Student: The target is an isochorismatase-like domain-containing protein from Burkholderiales, with this sequence: MKRRTAARTIAPPPLDPSPTVLLLVDFINPLRFEGAEHLREPAQAAARAAARLRRHADAAGVQSIYANDNYGLWRADFAQLWQRCSAGRGASATMANALRPRRRDFTILKPRHSAFYATPLHLLLQQLQCRRLVLTGVAADSCLLFTAMDAYLRGYSLWVPADCTAAESDADCLQALDHMARVMKADIDPSDAGWRRLLQPGKDAG

The starting design is a 73-residue minibinder: SEKAEAFEILEFLDANAKPDDEEFFSLIDIGEQFYDRAFDIEQYGSPEADALREGIAELRELTREAEERRARQ

A model of the two together, with the target as the first chain:
Amino acid sequence: MKRRTAARTIAPPPLDPSPTVLLLVDFINPLRFEGAEHLREPAQAAARAAARLRRHADAAGVQSIYANDNYGLWRADFAQLWQRCSAGRGASATMANALRPRRRDFTILKPRHSAFYATPLHLLLQQLQCRRLVLTGVAADSCLLFTAMDAYLRGYSLWVPADCTAAESDADCLQALDHMARVMKADIDPSDAGWRRLLQPGKDAG
Amino acid sequence: SEKAEAFEILEFLDANAKPDDEEFFSLIDIGEQFYDRAFDIEQYGSPEADALREGIAELRELTREAEERRARQ
Repeated sequence: MKRRTAARTIAPPPLDPSPTVLLLVDFINPLRFEGAEHLREPAQAAARAAARLRRHADAAGVQSIYANDNYGLWRADFAQLWQRCSAGRGASATMANALRPRRRDFTILKPRHSAFYATPLHLLLQQLQCRRLVLTGVAADSCLLFTAMDAYLRGYSLWVPADCTAAESDADCLQALDHMARVMKADIDPSDAGWRRLLQPGKDAG
Repeated sequence: SEKAEAFEILEFLDANAKPDDEEFFSLIDIGEQFYDRAFDIEQYGSPEADALREGIAELRELTREAEERRARQ
């Protein structure tokens, strides 16, 4: 048979539902901007906490999505950005290797701070029937904050685990988390205390 | 299952890792790759289950040895 059955390839299968989605914002990061030296240690800790949280998300059937800045590299795809960071040294490589992309992860490149701005993220989340976002990433007072604002405006409920984000100072990080909790009604409990909330409502962990 | 075993080893490593413990984080990185392979085998299928099982058994032994080395400090 020479011709593919185009109808079967034109209408891809529906996505498996994921009422909660884990977002990984800007963890694949060259850390080459002014002030990056202050972010290195806390961003590494946040990436490792997010990797552990992602493992629990996998076990609970929660879909993970990278929402990553392209850093002006409009010709690169996400895999190329990851490869550049992971092949280097220092905090950039540590974070990339802690959060190696998997076959089951979705990836979105974003041109600006918010993961929703000029991206298909909202459409993808609707196809996943998502109502709740777990937001992780850097920086807490920048891309993550802008993403949380856009998610809140679109009606998503939010969990921003305090140990899965970082800023250039602890004070800036805490201030951003407090703002998200008060204004965007985000839960900010750390992931080591809160990962069980990824489980289905009304079911015990086992 | 290999997925459950890799998960268990990773939980131990994460609970005991200190910020600058390169050995524990190296083992975590390896373990995550084994966990990912196990997950994919269950979801998509694969003929490589024996090699994965052997790799996870080695990960468990290396984890035990790393814990013992740190406990002697």

How does it sit on the target?

Tutor: Two of its helices lie against an arginine-rich surface. On binder helix 1, F7, L10, E11 and D14 gather around the target's R52, R55 and H56. Along helix 2, binder F25 meets target R48, binder E32 and Y35 reach target R55, and binder Q33, D36, F39 and D40 face the target loop from R100 to R104, as does Y44 just beyond the helix. These structures, like every gain, loss or tie we discuss, are computed estimates rather than measurements.

Student: Let's call the best design at each point the parent. What's Q33->I + R37->I likely to do to binding?

Tutor: Likely nothing, so the starting design remains the parent. On helix 2, Q33 rests against target R100, which isoleucine only grazes. Position 37 has no lasting contact with either side chain, so this mutant seems to give up little.

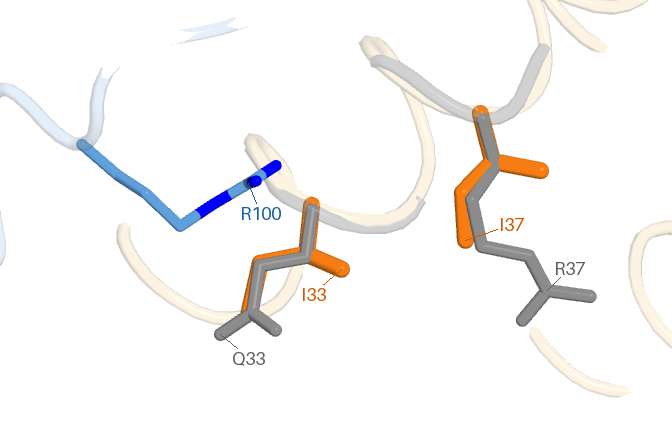
Q33->I + R37->I near target R100, with old side chains in gray, new ones in orange and target residues in blue. Dashes in these pictures mark polar contacts in a single prediction; some don't hold up in repeat predictions, and the text doesn't count them.

Student: True or false: with E11->W + Q33->W, the binder no longer binds as well as the parent.

Tutor: True, it's predicted to bind less well. The parent's E11 forms salt bridges with target R52 and R55 and a hydrogen bond with H56, while binder Q33 touches target R100. The mutant can't be placed reliably. Lost charge or added bulk could explain that, but the two replacements can't be separated.

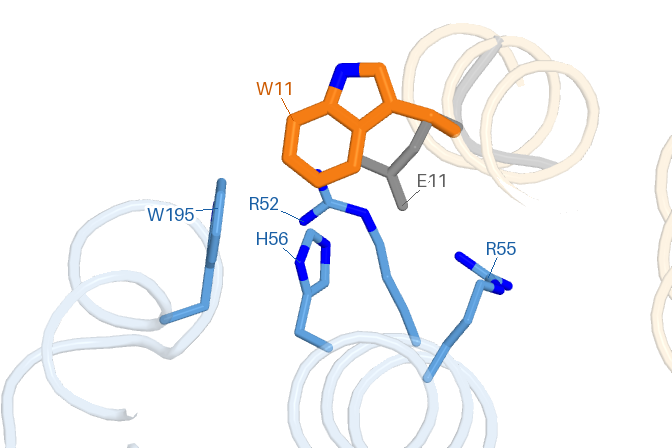
E11->W laid onto the parent's pose, with target R52, R55, H56 and W195.

Student: Should E11->R go into the affinity-maturation round?

Tutor: No; it's expected to undermine binding. A positive side chain replaces the acid that pairs with target R52 and R55, and no dependable arrangement emerges. Attraction probably turns into repulsion.

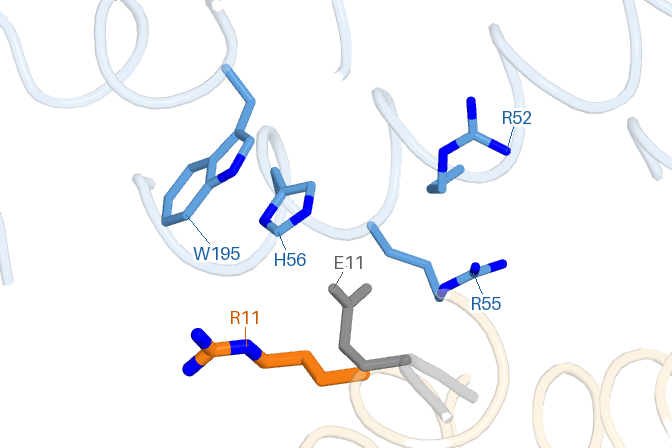
E11->R with target R52, R55, H56 and W195.

Student: What's F39->L likely to do?

Tutor: Likely diminish binding. Late in helix 2, F39 lies against target D58 and R104, and with leucine the binder's placement becomes uncertain. Leucine is still hydrophobic, so the ring's size or flat face may be what counts.

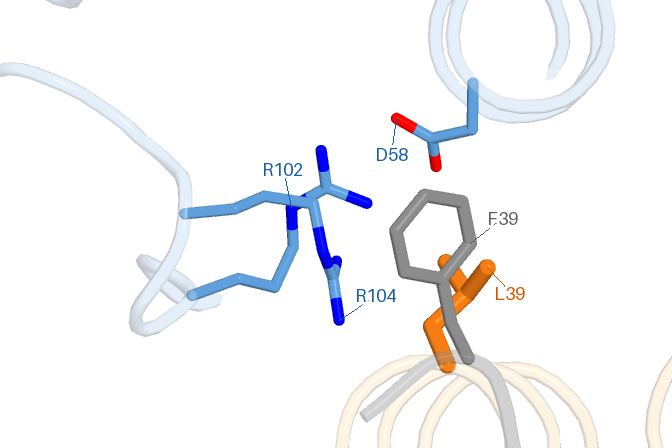
F39->L with target D58, R102 and R104.

Student: True or false: E11->D + E32->L binds less well than the parent.

Tutor: True, by prediction. In the parent, E11 on helix 1 and E32 on helix 2 both pair with target R55. Aspartate keeps the charge but shortens the reach, and leucine removes the charge. Either could be why the mutant finds no clear fit.

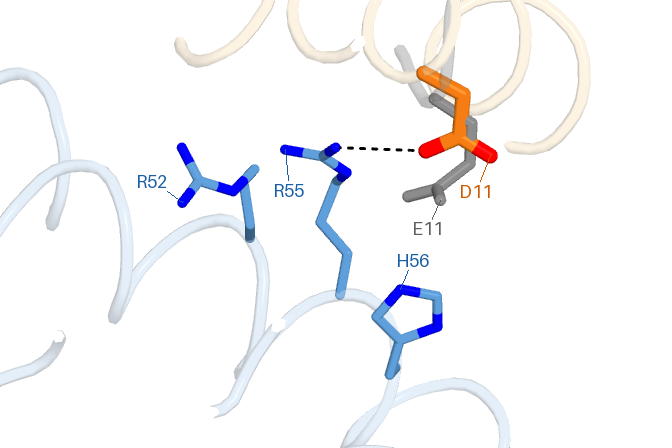
E11->D with target R52, R55 and H56.

Student: Does E11->Q + Y44->E belong in affinity maturation?

Tutor: No; modelled binding weakens, and the complex is too uncertain to read. Glutamine can't reproduce E11's salt bridges to target R52 and R55, while glutamate removes the ring that the binder's loop lays against target R103. This mutant doesn't show how the cost divides.

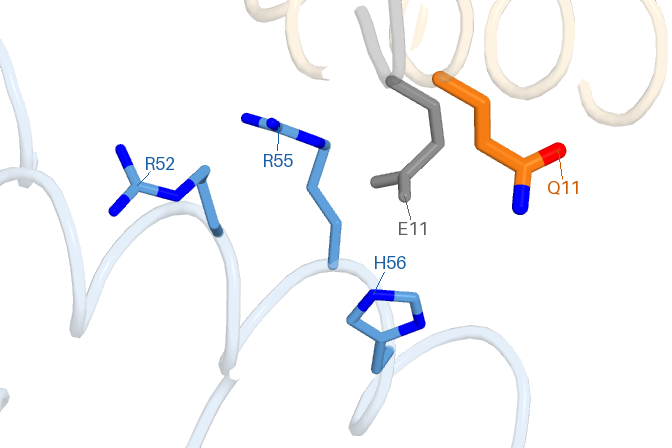
E11->Q with target R52, R55 and H56.

Student: What would you expect from E32->Y + F39->Q?

Tutor: A large drop in predicted binding. Helix 2 gives up both an acid that pairs with target R55 and a ring that covers target D58 and R104. No trustworthy structure results, so any new contacts are unknown.

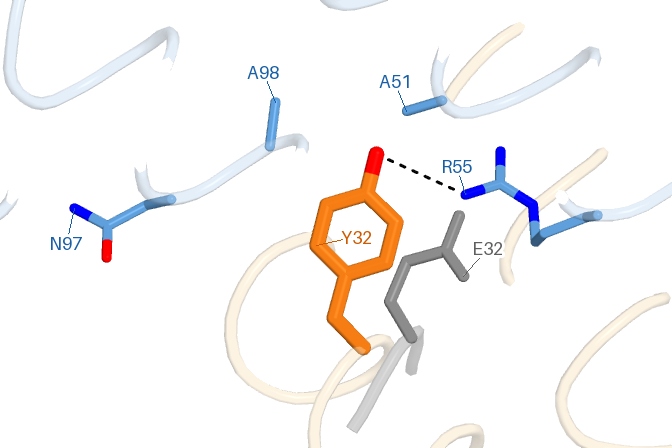
E32->Y with target A51, R55, N97 and A98.

Student: True or false: K18->P + F25->Y falls short of the parent.

Tutor: False; it's predicted to bind about as well, and the parent stays. Binder position 18 sits in a loop and makes no persistent contact as lysine or proline. On helix 2, tyrosine leans on target R48 just as phenylalanine does, so the extra hydroxyl seems tolerated.

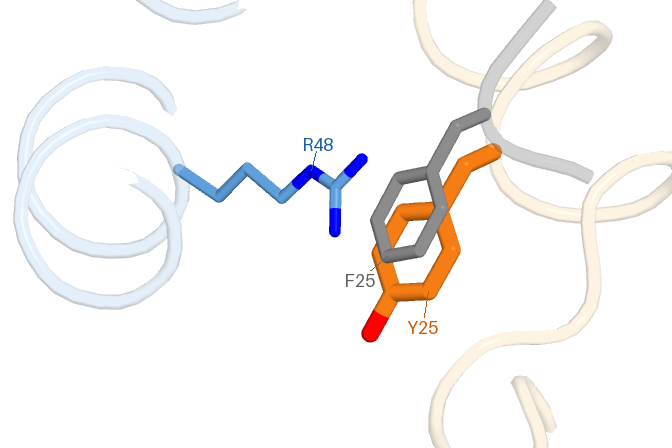
F25->Y beside target R48.

Student: Should E11->H be taken into maturation?

Tutor: No; computed binding declines, with no settled position on the target. Histidine can form hydrogen bonds, but it has no negative charge to offer target R52 and R55. That plausibly matters here, as it does with arginine.

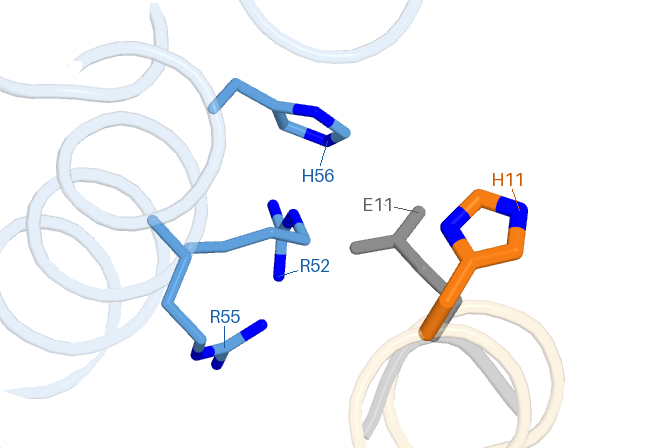
E11->H with target R52, R55 and H56.

Student: What's F25->R + D36->S likely to do to binding?

Tutor: Likely enhance it, and this mutant becomes the parent. Both replacements lie on helix 2. D36 touches target R102 and forms a salt bridge with R104, whereas the smaller serine hydrogen-bonds to target R54 and nestles against R100 and R102. Binder R25 lies along target R48, as the phenylalanine does, despite their like charges.

The whole binder also shifts. Its D29 gains a salt bridge with target R48, its E32 meets target A51, and its Q33 moves from target R100 to N97, while its D40 loses the bridge to target R104. The new seating may outweigh the repulsion, but neither replacement can take the credit alone.

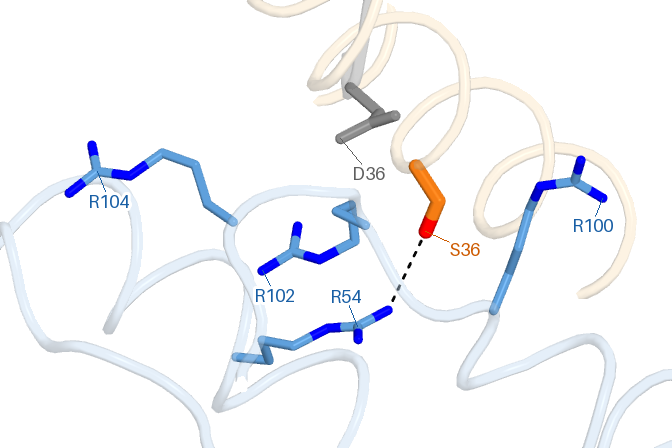
D36->S with target R54, R100, R102 and R104.

Student: True or false: with L10->Y + K18->P, binding is weaker than in this new parent.

Tutor: True, it's predicted to be far weaker, and no convincing complex appears. On helix 1, L10 rests against target R55, whereas binder K18 has no stable contact. Since proline is tolerated in the earlier pairing, I suspect the bulkier tyrosine, though this mutant doesn't isolate it.

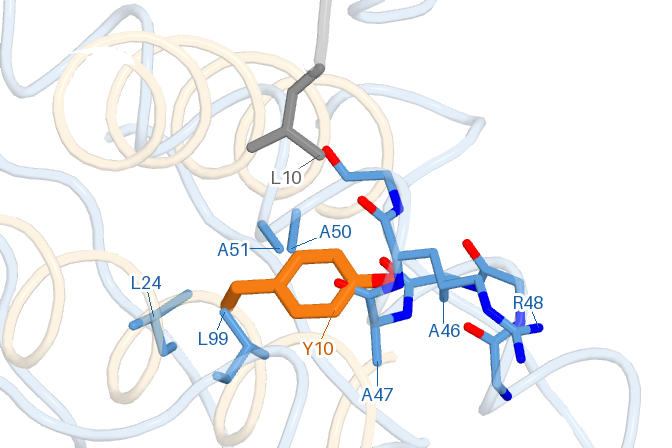
L10->Y laid onto the parent's pose, with target L24, Q44 through A51, and L99.

Student: Should Y44->D go into the affinity-maturation round?

Tutor: Yes; it's predicted to boost binding greatly, so it joins R25 and S36 in the parent. In the binder's loop, tyrosine lies against target R103, while aspartate makes no steady contact itself. The gains are nearby: binder D40 makes a backbone hydrogen bond to target R103, and binder E42 forms a salt bridge with it. Removing the ring may let those neighbors approach, and extra negative charge may suit this positive loop.

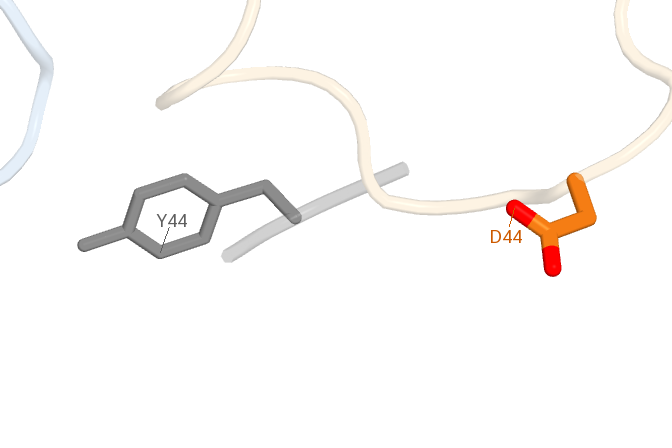
Y44->D with the old binder laid onto the new pose and no target residue close enough to draw.

Student: What's the likely effect of E11->Q + E32->W?

Tutor: Much weaker predicted binding. In the current parent both glutamates pair with target R55, and E32 also touches target A51. The mutant has no reliable placement, perhaps because it loses both charges and must also accommodate a large ring.

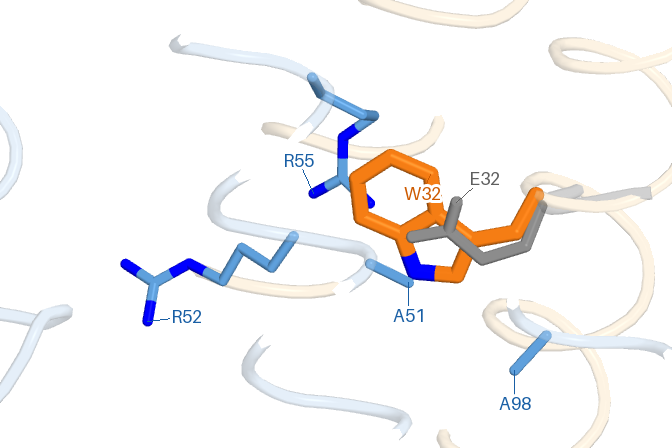
E32->W laid onto the parent's pose, with target A51, R52, R55 and A98.

Student: True or false: E11->A + F39->H no longer matches the parent.

Tutor: True, modelled binding is far poorer. Alanine loses the bridge to target R55, and binder D14 loses its bridge to target R52. Histidine keeps F39's contacts with target D58 and R102 but not R104. Both helices give something up, so either replacement could contribute.

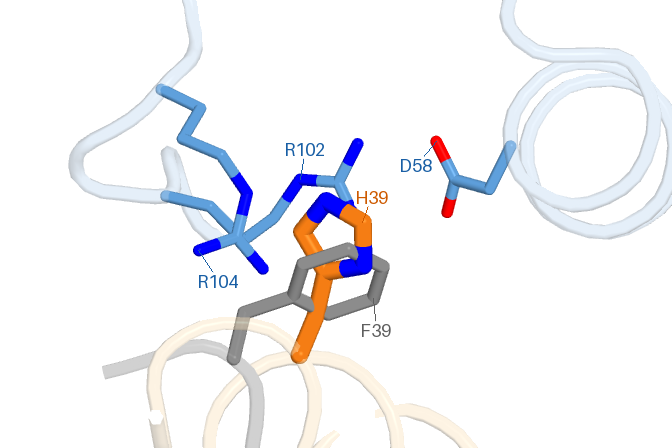
F39->H with target D58, R102 and R104.

Student: Is E11->Q on its own one for maturation?

Tutor: No; it's expected to undermine binding severely. Glutamine is nearly the same size as glutamate, yet it doesn't hold on to target R55, which points to charge as the requirement. The effect spreads too: binder D14 loses its bridge to target R52, binder E32 leaves target A51, and binder D40 leaves target R102.

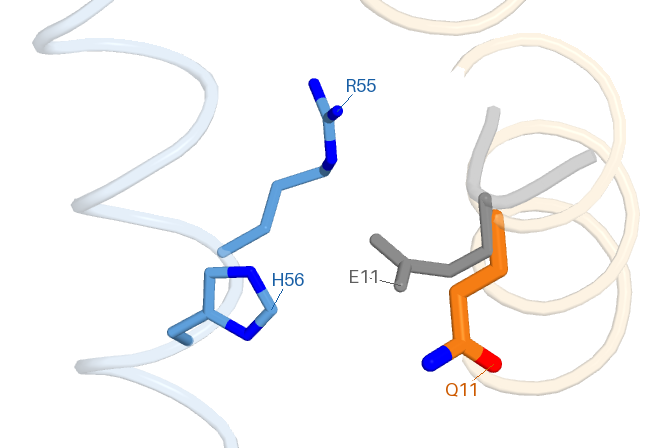
E11->Q with target R55 and H56.

Student: What's L10->Y alone likely to do?

Tutor: Likely diminish binding sharply. Leucine fits against target R55, but with tyrosine the binder can't be positioned with any certainty, possibly because the ring crowds that spot. So tyrosine can produce a large loss without the proline at binder position 18.

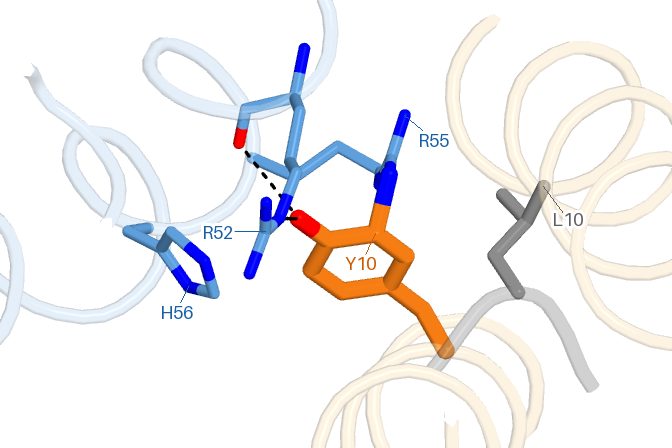
L10->Y with target R52, R55 and H56.

Student: True or false: D29->W binds less well than the parent.

Tutor: True, far less well in the prediction. This helix 2 position trades a salt bridge with target R48 for contact with target N97, and binder R25 no longer rests on R48 either. The aspartate may be what lets those two arginines lie together.

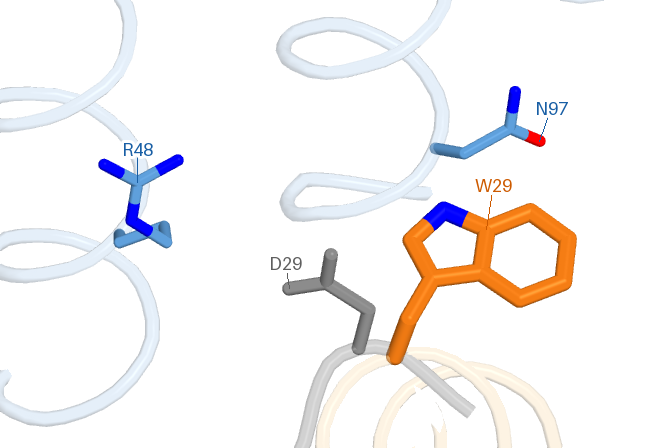
D29->W with target R48 and N97.

Student: Should F7->Q + L10->F go into the affinity-maturation round?

Tutor: No; computed binding falls steeply. On helix 1, glutamine loses F7's contact with target R55, while F10 touches both R55 and H56 on the target. Binder L13 gains contact with target R55, and binder E32 with target A98. However, binder E11 loses its bridge to R55, and binder D14 comes away from target R52. The new packing apparently can't repay the lost salt bridges, though neither replacement is isolated.

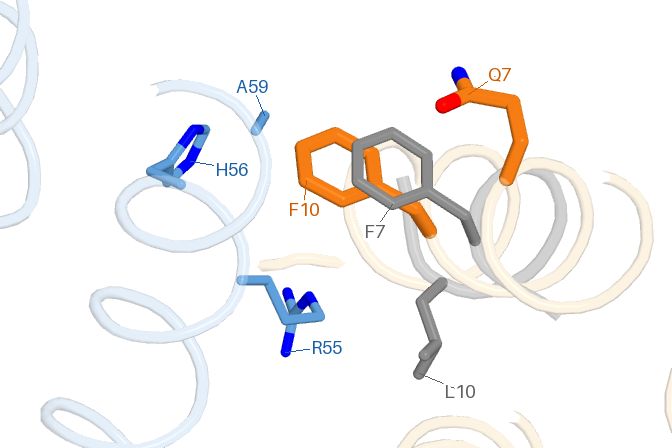
F7->Q + L10->F with the old binder laid onto the new pose, showing target R55, H56 and A59.

Student: Which design comes out best overall?

Tutor: The one carrying F25->R + D36->S + Y44->D. It's predicted to bind far better than the start, with a confidently modelled interface. Its sequence is: SEKAEAFEILEFLDANAKPDDEEFRSLIDIGEQFYSRAFDIEQDGSPEADALREGIAELRELTREAEERRARQ

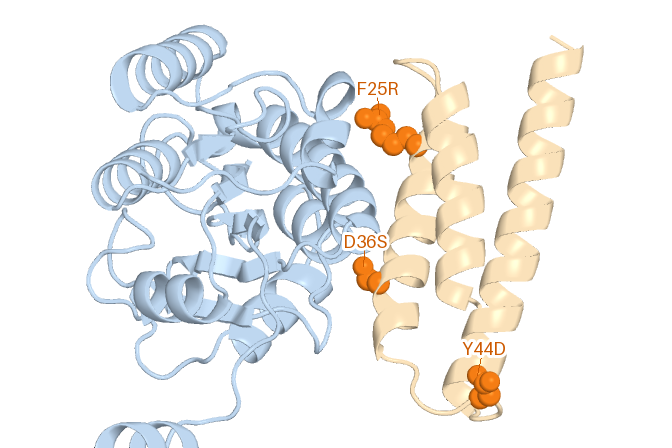
The whole final complex, with the target in pale blue, the binder in pale orange and the side chains that differ from the start as orange spheres.

Student: So what does this target want from a binder?

Tutor: The predictions favor well-placed acids facing its arginines, with hydrophobic side chains packed alongside. Target R55 is the center, paired with binder E11, D14 and E32 and flanked by binder F7, L10 and Y35. Single replacements most clearly support glutamate at binder position 11, leucine at 10, phenylalanine at 39, and aspartate at 29 opposite target R48. The case for F7 and E32 rests on paired replacements.

Near the target loop, the predictions favor a small polar serine at binder position 36, in combination with arginine at 25 farther back along the helix. They also favor aspartate over tyrosine at 44, with binder D40 and E42 engaging target R103. They argue against neutralizing or reversing the charge at 11, trading the ring at 39 for leucine, and putting bulky aromatics at 10 or 29.